A helix that exposes leucines among polar side chains, next to a loop with an exposed valine, poses a mixed chemical problem: a binder has to cover nonpolar surface without leaving polar groups short of hydrogen bonds. The target here, a tail fiber protein, presented such a site to an antibody Fv. Every structure and outcome below came from computer prediction, and no binding was measured.

Target: MTKRIVLLNESSTTQLLNAVHYDIETSVNLISTVVLLDTGKVANDKAIAGILTDLEPGSSASITLNGKVFNILLTD

Starting design: VH: QVQLQQWGAGLLKPSETLSLTCAVYGGSVRNAPLSWIRQPPGKGLEWIGEIYVGLSPNYNPSLKSRVTMSVDTSKNQFSLKVSSVTAADTAVYFCARLEVGLGLTEVWGKGTTVTVSS VL: QSVLTQPPSASGTPGQRVSISCSGSSSNIGDYGVWWYQQLPGTAPKLLIFNDDERPSGVPDRFSGSKSGTSASLAISGLRSEDEADYYCAAIDSSLNAQVFGTGTKVTVL

Computed backbone of the complex, before any changes:
């Protein structure tokens, strides 16, 4: 089954990204794009890749990107 | 390698609607910001707007009342309409696509010259 | 008038370093990443710099960017004749909720 990546902005209850595929390269691109649109700066994609590489299904991680806190959830 | 091909009517009369299309090859209109930019003869660049599939488009406030951008995902194309044109809309119009992750790449179309008769 | 102001021209001889300034405000350069574009005569612009000082793949390192407060700068080291072009800065402006381009600088190689 296809796992989902959910990106949430801490200052908002709105989901910024709900991706149906868990592929590191594609997920970095999607998250980086949404962070750019939300913050006005290109995020550090190596930091995003590092978080995604370590994330277990059904868990989440907090990351600060361009001065804003985001929560990244990988569904099981 | 992503490439953009753009087309549309090059000569318009005042009050007509400018309509341009940009086709994406080697990449998708999804999951990438898509933009239109124009340049009047001998002048600088002017951002028209951007669209990301699934989100509301964002337009230059000075043009917003006359501009519509759209995406046709089945044809892998995106489009610009500018209504009620005047001579001030004479310019070269460029489409652009931004791939943000993993080495960030932005590609531009070659431009479409649009002339609005006086 | 213009949100991002650049000098209209700059020049140098081959091998020299040329710098181009971009003057903005806290609503744009102060809070957001600065992008730089090169436009060779008769062509579409090409991205040289994003996020103030980062280069996309394929852009030579003799192009460099910097930012101080509400001003940004593009530097071209080892100037070559093929660098003769127009250069534009760009940034998001929060008051306009729009991307804005600078006024443009024509670089001439003497």
């Amino acid at each position: 089954m296809t796992k989902r990546i959910v990106l949430l902005n801490e200052s908002s209850t709105t989901q910024l990204l709900n991706a149906v595929h868990y592929d590191i390269e594609t997920s970095v691109n999607l998250i980086s794009t949404v962070v750019l649109l939300d913050t006005g700066k290109v995020a550090n994609d190596k930091a995003i890749a590092g978080i995604l590489t370590d994330l277990e299904p059904g868990s989440s991680a907090s990351i600060t990107l361009n001065g804003k806190v985001f929560n990244i959830l990988l569904t099981d | 390698q992503v490439q953009l091909q753009q087309w549309g009517a090059g000569l318009l009369k005042p009050s007509e609607t400018l309509s341009l299309t940009c086709a994406v090859y080697g990449g998708s209109v999804r999951n990438a910001p898509l933009s239109w930019i124009r340049q009047p003869p001998g002048k600088g660049l002017e951002w028209i707007g951007e669209i990301y599939v699934g989100l509301s488009p964002n337009y230059n406030p000075s043009l917003k009342s006359r501009v519509t951008m759209s995406v046709d995902t089945s044809k892998n194309q995106f489009s610009l309409k500018v209504s009620s044109v005047t001579a001030a809309d004479t310019a070269v119009y460029f489409c652009a696509r931004l791939e943000v992750g993993l080495g960030l790449t932005e590609v531009w179309g070659k431009g479409t010259t649009v002339t609005v008769s006086s | 008038q213009s949100v991002l102001t650049q000098p209209p021209s700059a020049s140098g001889t081959p091998g020299q370093r040329v710098s181009i300034s971009c003057s903005g405000s806290s609503s744009n350069i102060g809070d957001y990443g600065v992008w730089w574009y090169q436009q060779l005569p008769g062509t579409a612009p090409k991205l040289l710099i994003f996020n103030d000082d980062e280069r996309p793949s394929g852009v030579p390192d003799r192009f460099s960017g910097s930012k101080s407060g509400t001003s940004a700068s593009l530097a071209i080291s080892g100037l070559r004749s093929e660098d003769e072009a127009d250069y534009y800065c760009a940034a998001i402006d929060s008051s306009l909720n729009a991307q804005v381009f600078g006024t443009g600088t024509k670089v001439t190689v003497l």

Binder residues are marked VH or VL and numbered sequentially along each chain; unmarked residues belong to the target.

## Candidate 1

VH Leu102Pro + VL Gly33Ser replaced a CDR-H3 leucine that lay against Glu25 and Val28 and bonded through its backbone to Asp45, and a glycine that grazed Gly40 and Lys41. The variant was predicted to bind worse than the start. It could not be placed reliably, but proline lacks a backbone NH and may have disrupted the Asp45 hydrogen bond.

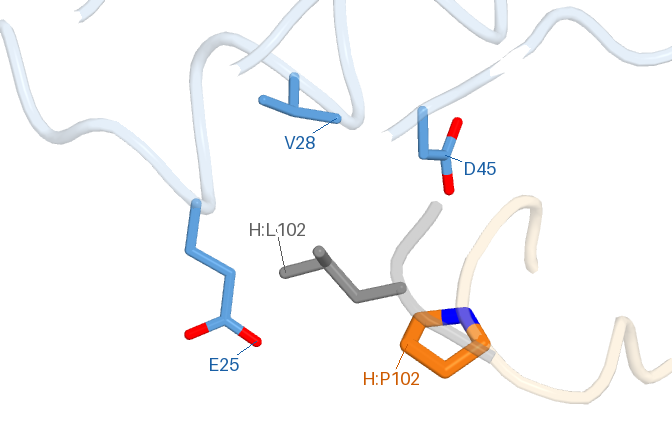
VH Leu102Pro near Glu25, Val28 and Asp45, with the old side chain gray, the new one orange and target residues blue. Each close-up shows one of several predicted models, with close polar atoms joined by dashes; the text counts only contacts that most of the models share.

## Candidate 2

VH Asn31Thr + VH Tyr52Gln changed two helix contacts: the asparagine touched Leu30 and made a backbone hydrogen bond to Asn29, while the tyrosine covered Thr33 and Leu37. The start remained the better predicted binder. No dependable pose emerged, though polar glutamine plausibly suited Leu37 poorly.

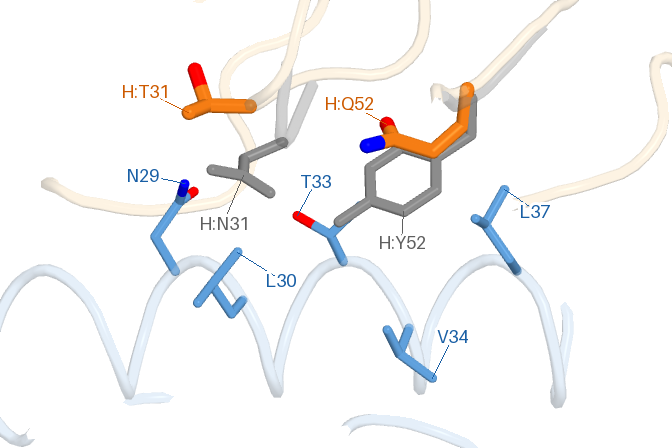
VH Asn31Thr + VH Tyr52Gln, laid onto the earlier pose, beside Asn29, Leu30, Thr33, Val34 and Leu37.

## Candidate 3

VH Tyr52Gln + VL Tyr32Asp removed the rings resting on Thr33 and Leu37 and on Gly40, respectively. Against the start, the pair lost heavily on predicted binding. Its placement was uncertain; making both positions polar may have sacrificed too much nonpolar contact.

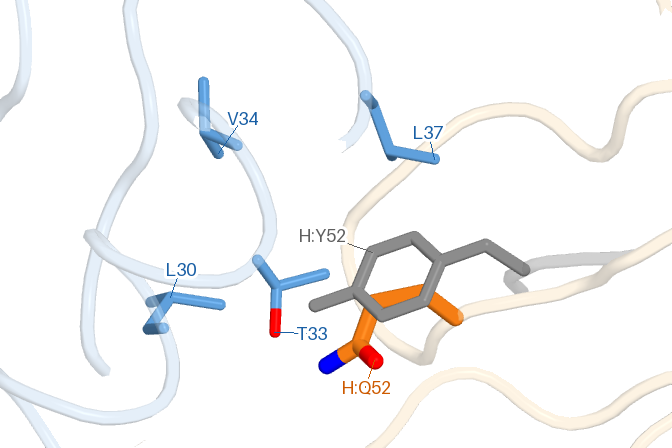
VH Tyr52Gln beside Leu30, Thr33, Val34 and Leu37.

## Candidate 4

VH Leu102Arg + VL Phe50Trp altered the leucine on Glu25 and Val28 and a framework phenylalanine on Val42. In the model, these swaps made the binder less sticky. With no trustworthy pose, crowding by the two larger side chains was only a possible explanation.

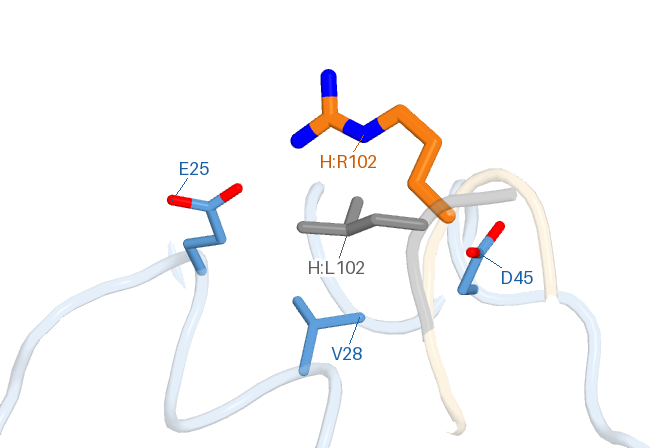
VH Leu102Arg, laid onto the earlier pose, near Glu25, Val28 and Asp45.

## Candidate 5

VL Tyr32Glu + VL Gly33Gln changed CDR-L1, where the tyrosine met Gly40 and the glycine brushed Gly40 and Lys41. The variant was expected to bind about as well as the start, which was retained. The glutamate found no steady partner and VL Ile92 left Gly40, but the glutamine reached Lys41 and VH Val100 gained Leu36. Gains and losses apparently balanced.

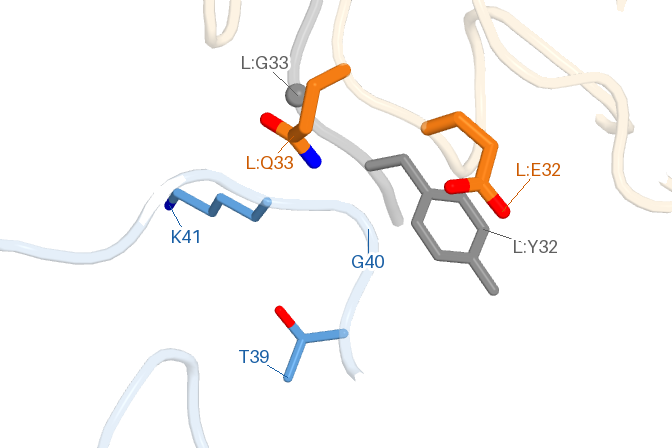
VL Tyr32Glu + VL Gly33Gln beside Thr39, Gly40 and Lys41.

## Candidate 6

VH Leu34Trp + VL Gly33Ser enlarged a leucine with no lasting target contact and the glycine near Gly40 and Lys41. The start stayed far ahead in predicted binding. No reliable contacts explained this, though tryptophan might have disturbed the antibody's own packing.

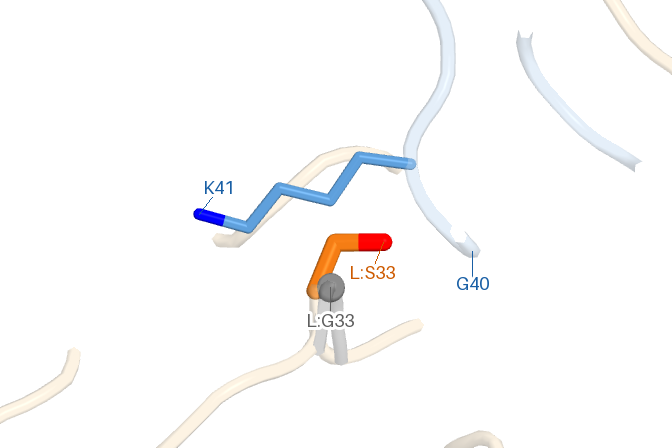
VL Gly33Ser, laid onto the earlier pose, near Gly40 and Lys41.

## Candidate 7

VH Gly101His + VL Asn51Ile replaced a glycine whose backbone bonded to Asn29 and an asparagine that touched Val42 and hydrogen-bonded to its backbone. The pair lost by a wide margin on computed binding, and its pose was unresolved. Isoleucine cannot make a side-chain hydrogen bond, and histidine may have strained CDR-H3.

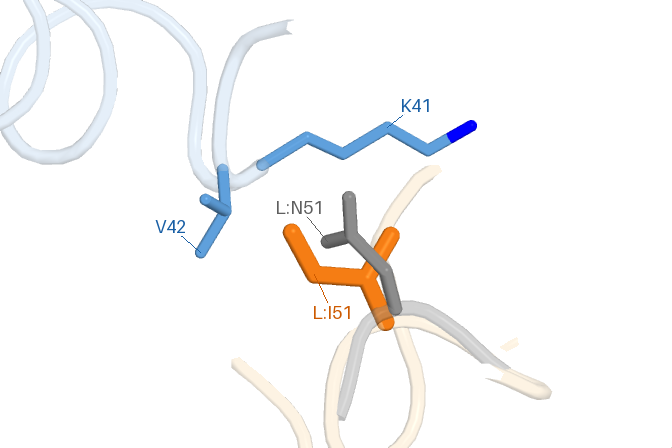
VL Asn51Ile, laid onto the earlier pose, beside Lys41 and Val42.

## Candidate 8

VH Tyr52Leu + VH Gly101Asn changed the ring over Thr33 and Leu37 and the glycine bonded to Asn29. The modelled binder became far less sticky and had no convincing pose. The loop may have needed glycine's flexibility, but the pairing left the cause open.

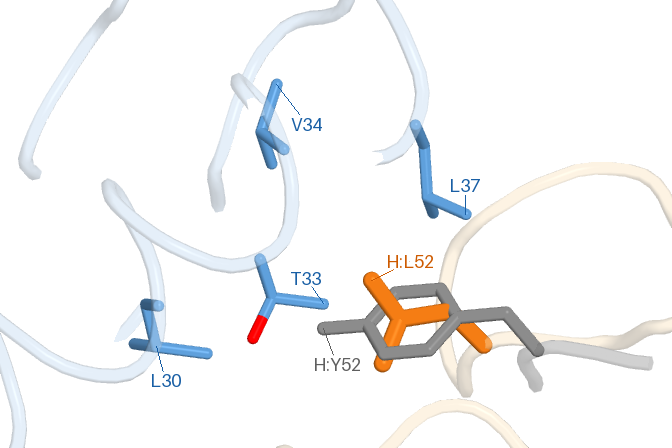
VH Tyr52Leu beside Leu30, Thr33, Val34 and Leu37.

## Candidate 9

VH Glu99Arg + VH Leu102Gly reversed the charge of a residue that skimmed Asn29 and removed the side chain on Glu25 and Val28. The variant was predicted to bind far better and became the best design so far.

The arginine settled against Asn29, and the glycine kept the backbone bond to Asp45. VH Leu98 gained Leu36 and VH Val100 gained Leu36 and Val42, while VH Asn31, VH Leu104 and VL Tyr32 lost Leu30, Val42 and Gly40, respectively. A positive charge plausibly suited a site bearing Glu25 and Asp45, although neither swap was tested alone.

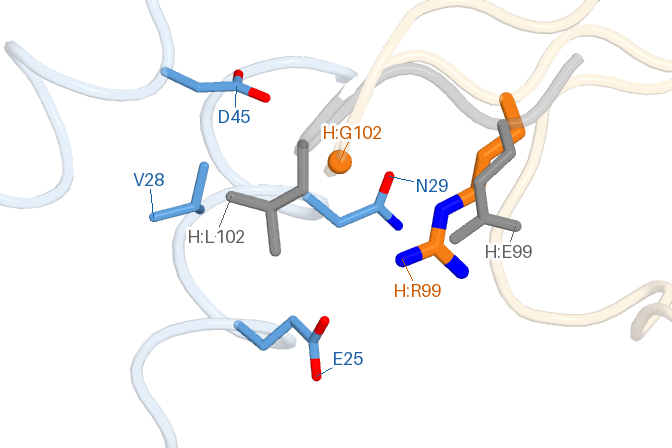
VH Glu99Arg + VH Leu102Gly near Glu25, Val28, Asn29 and Asp45.

## Candidate 10

VL Gly33Val + VL Asn51Leu replaced a glycine now bonded backbone to backbone with Thr39, and the asparagine that touched Lys41 and Val42. The best design so far remained much the stronger predicted binder. The variant could not be positioned with confidence; losing the asparagine's hydrogen bond to the Val42 backbone was a plausible cost, as in candidate 7.

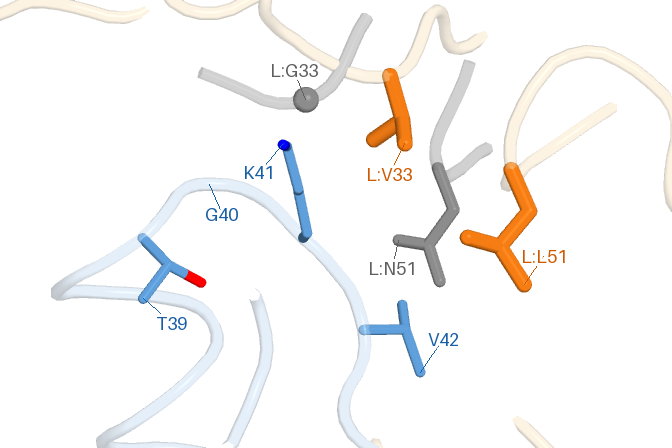
VL Gly33Val + VL Asn51Leu beside Thr39, Gly40, Lys41 and Val42.

## Candidate 11

VH Pro33Ile + VH Asn58Phe changed a CDR-H1 proline on Thr33 and Leu37 and a CDR-H2 asparagine without steady target contact. The pair won on predicted binding, and both swaps were carried forward.

The isoleucine added Leu36 to the proline's contacts, whereas the phenylalanine found no consistent partner. VH Tyr52 and the VH Val100 backbone gained hydrogen bonds to Asn29, as did the VH Gly103 backbone to Asp45. VH Leu98 left Leu36, and Asn29 lost its packing with VH Arg99 and its bond to VH Gly101. Fuller coverage of the helix's leucines may have helped, though an indirect effect of the phenylalanine remained possible.

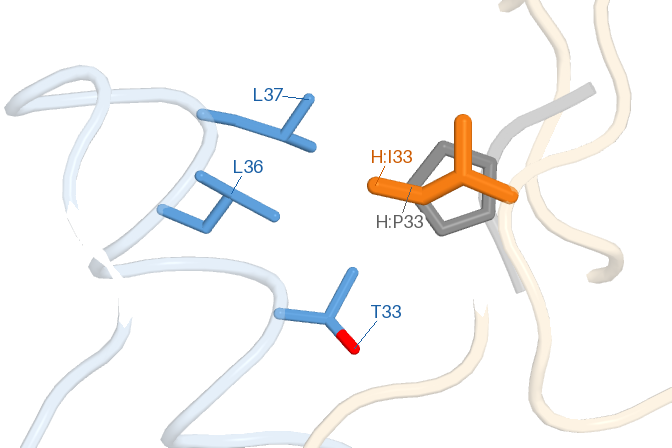
VH Pro33Ile beside Thr33, Leu36 and Leu37.

## Candidate 12

VH Asn31Tyr + VH Ile33Met replaced the asparagine on Asn29 and the isoleucine spanning Thr33, Leu36 and Leu37. The computed binder was about as sticky as before, and neither swap was kept. The tyrosine preserved the backbone bond to Asn29 and reached Thr26, perhaps compensating for a methionine that touched only Leu37.

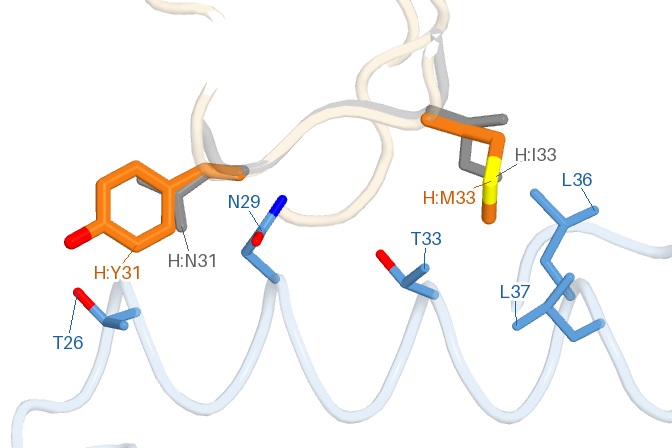
VH Asn31Tyr + VH Ile33Met near Thr26, Asn29, Thr33, Leu36 and Leu37.

## Candidate 13

VH Tyr52Val + VL Asn51Asp changed a tyrosine that bonded to Asn29 and covered Leu30 and Thr33, and the asparagine on Lys41 and Val42. The variant was expected to bind worse. The aspartate kept the asparagine's contacts, but the valine reached only Thr33. VH Asn31 and VH Val100 lost their backbone bonds to Asn29, and the latter also left Ser32. These losses probably outweighed new contacts from VH Glu50 to Leu37 and VH Leu98 to Leu36.

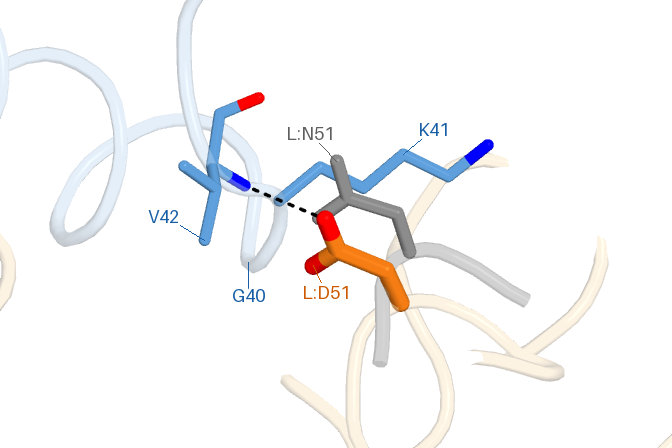
VL Asn51Asp beside Gly40, Lys41 and Val42.

## Candidate 14

VH Arg99Ile + VH Gly102Ala replaced an arginine lightly touching Glu25 and Asn29 and the glycine bonded to Asp45. The best design so far remained the better binder in the prediction. The alanine kept that bond, but VH Gly103 lost its own, and the isoleucine made no steady contact. Either the lost charge or a shifted loop could have been responsible.

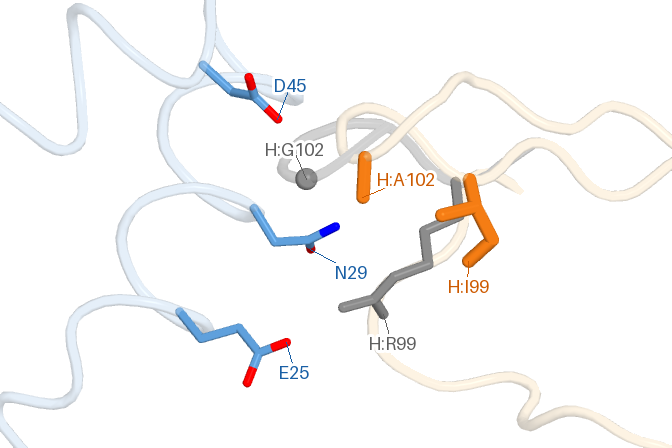
VH Arg99Ile + VH Gly102Ala near Glu25, Asn29 and Asp45.

## Candidate 15

VH Tyr52Leu + VH Gly102Leu changed the tyrosine on Asn29, Leu30 and Thr33 and the glycine bonded to Asp45. Against the best design so far, the pair won on modelled binding and was kept.

VH Leu52 covered Thr33 and Leu37, and VH Leu102 regained Glu25 and Val28 while holding Asp45. VH Asn31 recovered Leu30, and VH Arg99 and VH Gly101 re-engaged Asn29. VH Ile33 lost Leu36, VH Val100 lost Val42, and VH Gly103 lost its Asp45 bond. Added nonpolar packing along the helix probably helped. VH Tyr52Leu had also appeared in candidate 8, which cast suspicion on VH Gly101Asn there, although the backgrounds differed.

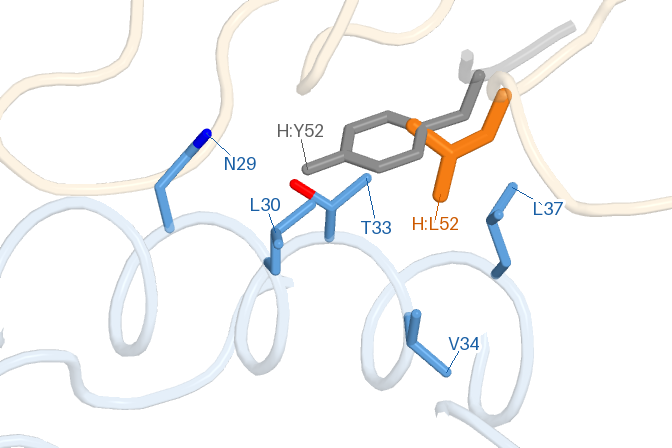
VH Tyr52Leu beside Asn29, Leu30, Thr33, Val34 and Leu37.

## Candidate 16

VH Leu52Ile + VH Arg99Lys exchanged the leucine on Thr33 and Leu37 and the arginine on Asn29 for close relatives. The swaps left the binder far less sticky in the model. The isoleucine kept both contacts, while the lysine only grazed Asn29. So small a change hardly explained the drop; branching or arginine's guanidinium group may have mattered.

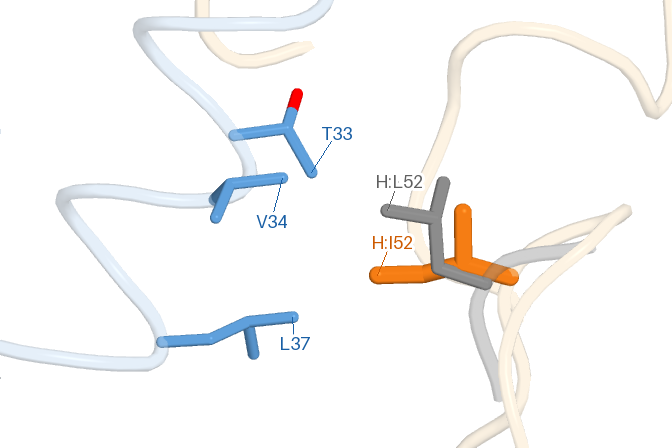
VH Leu52Ile beside Thr33, Val34 and Leu37.

## What the predictions favored

Candidate 15 was the best overall, with far better predicted binding than the start. It carried VH Pro33Ile + VH Tyr52Leu + VH Asn58Phe + VH Glu99Arg.

Final design: VH: QVQLQQWGAGLLKPSETLSLTCAVYGGSVRNAILSWIRQPPGKGLEWIGEILVGLSPFYNPSLKSRVTMSVDTSKNQFSLKVSSVTAADTAVYFCARLRVGLGLTEVWGKGTTVTVSS VL: QSVLTQPPSASGTPGQRVSISCSGSSSNIGDYGVWWYQQLPGTAPKLLIFNDDERPSGVPDRFSGSKSGTSASLAISGLRSEDEADYYCAAIDSSLNAQVFGTGTKVTVL

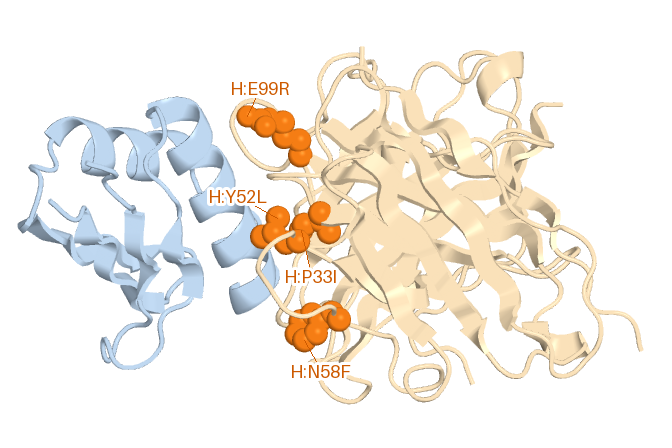
The final complex, with the target pale blue, the binder pale orange and side chains that differ from the start as orange spheres.

The predictions favored aliphatic side chains over Thr33 and Leu37, namely VH Ile33 and VH Leu52. They favored VH Arg99 against Asn29, which also took backbone hydrogen bonds from VH Asn31, VH Val100 and VH Gly101. VH Leu102 covered Glu25 and Val28 and bonded to Asp45, though glycine also served there. On the target's loop, VL Trp35 and VL Phe50 lay against Val42, while small, polar VL Asn51 bonded to its backbone.

Pairs to avoid included those that enlarged VH Gly101, made VL 51 nonpolar, replaced VH Arg99, put proline or arginine at VH 102, or put glutamine or a beta-branched residue at VH 52. Because every swap came with a partner, each single-position preference remained an inference.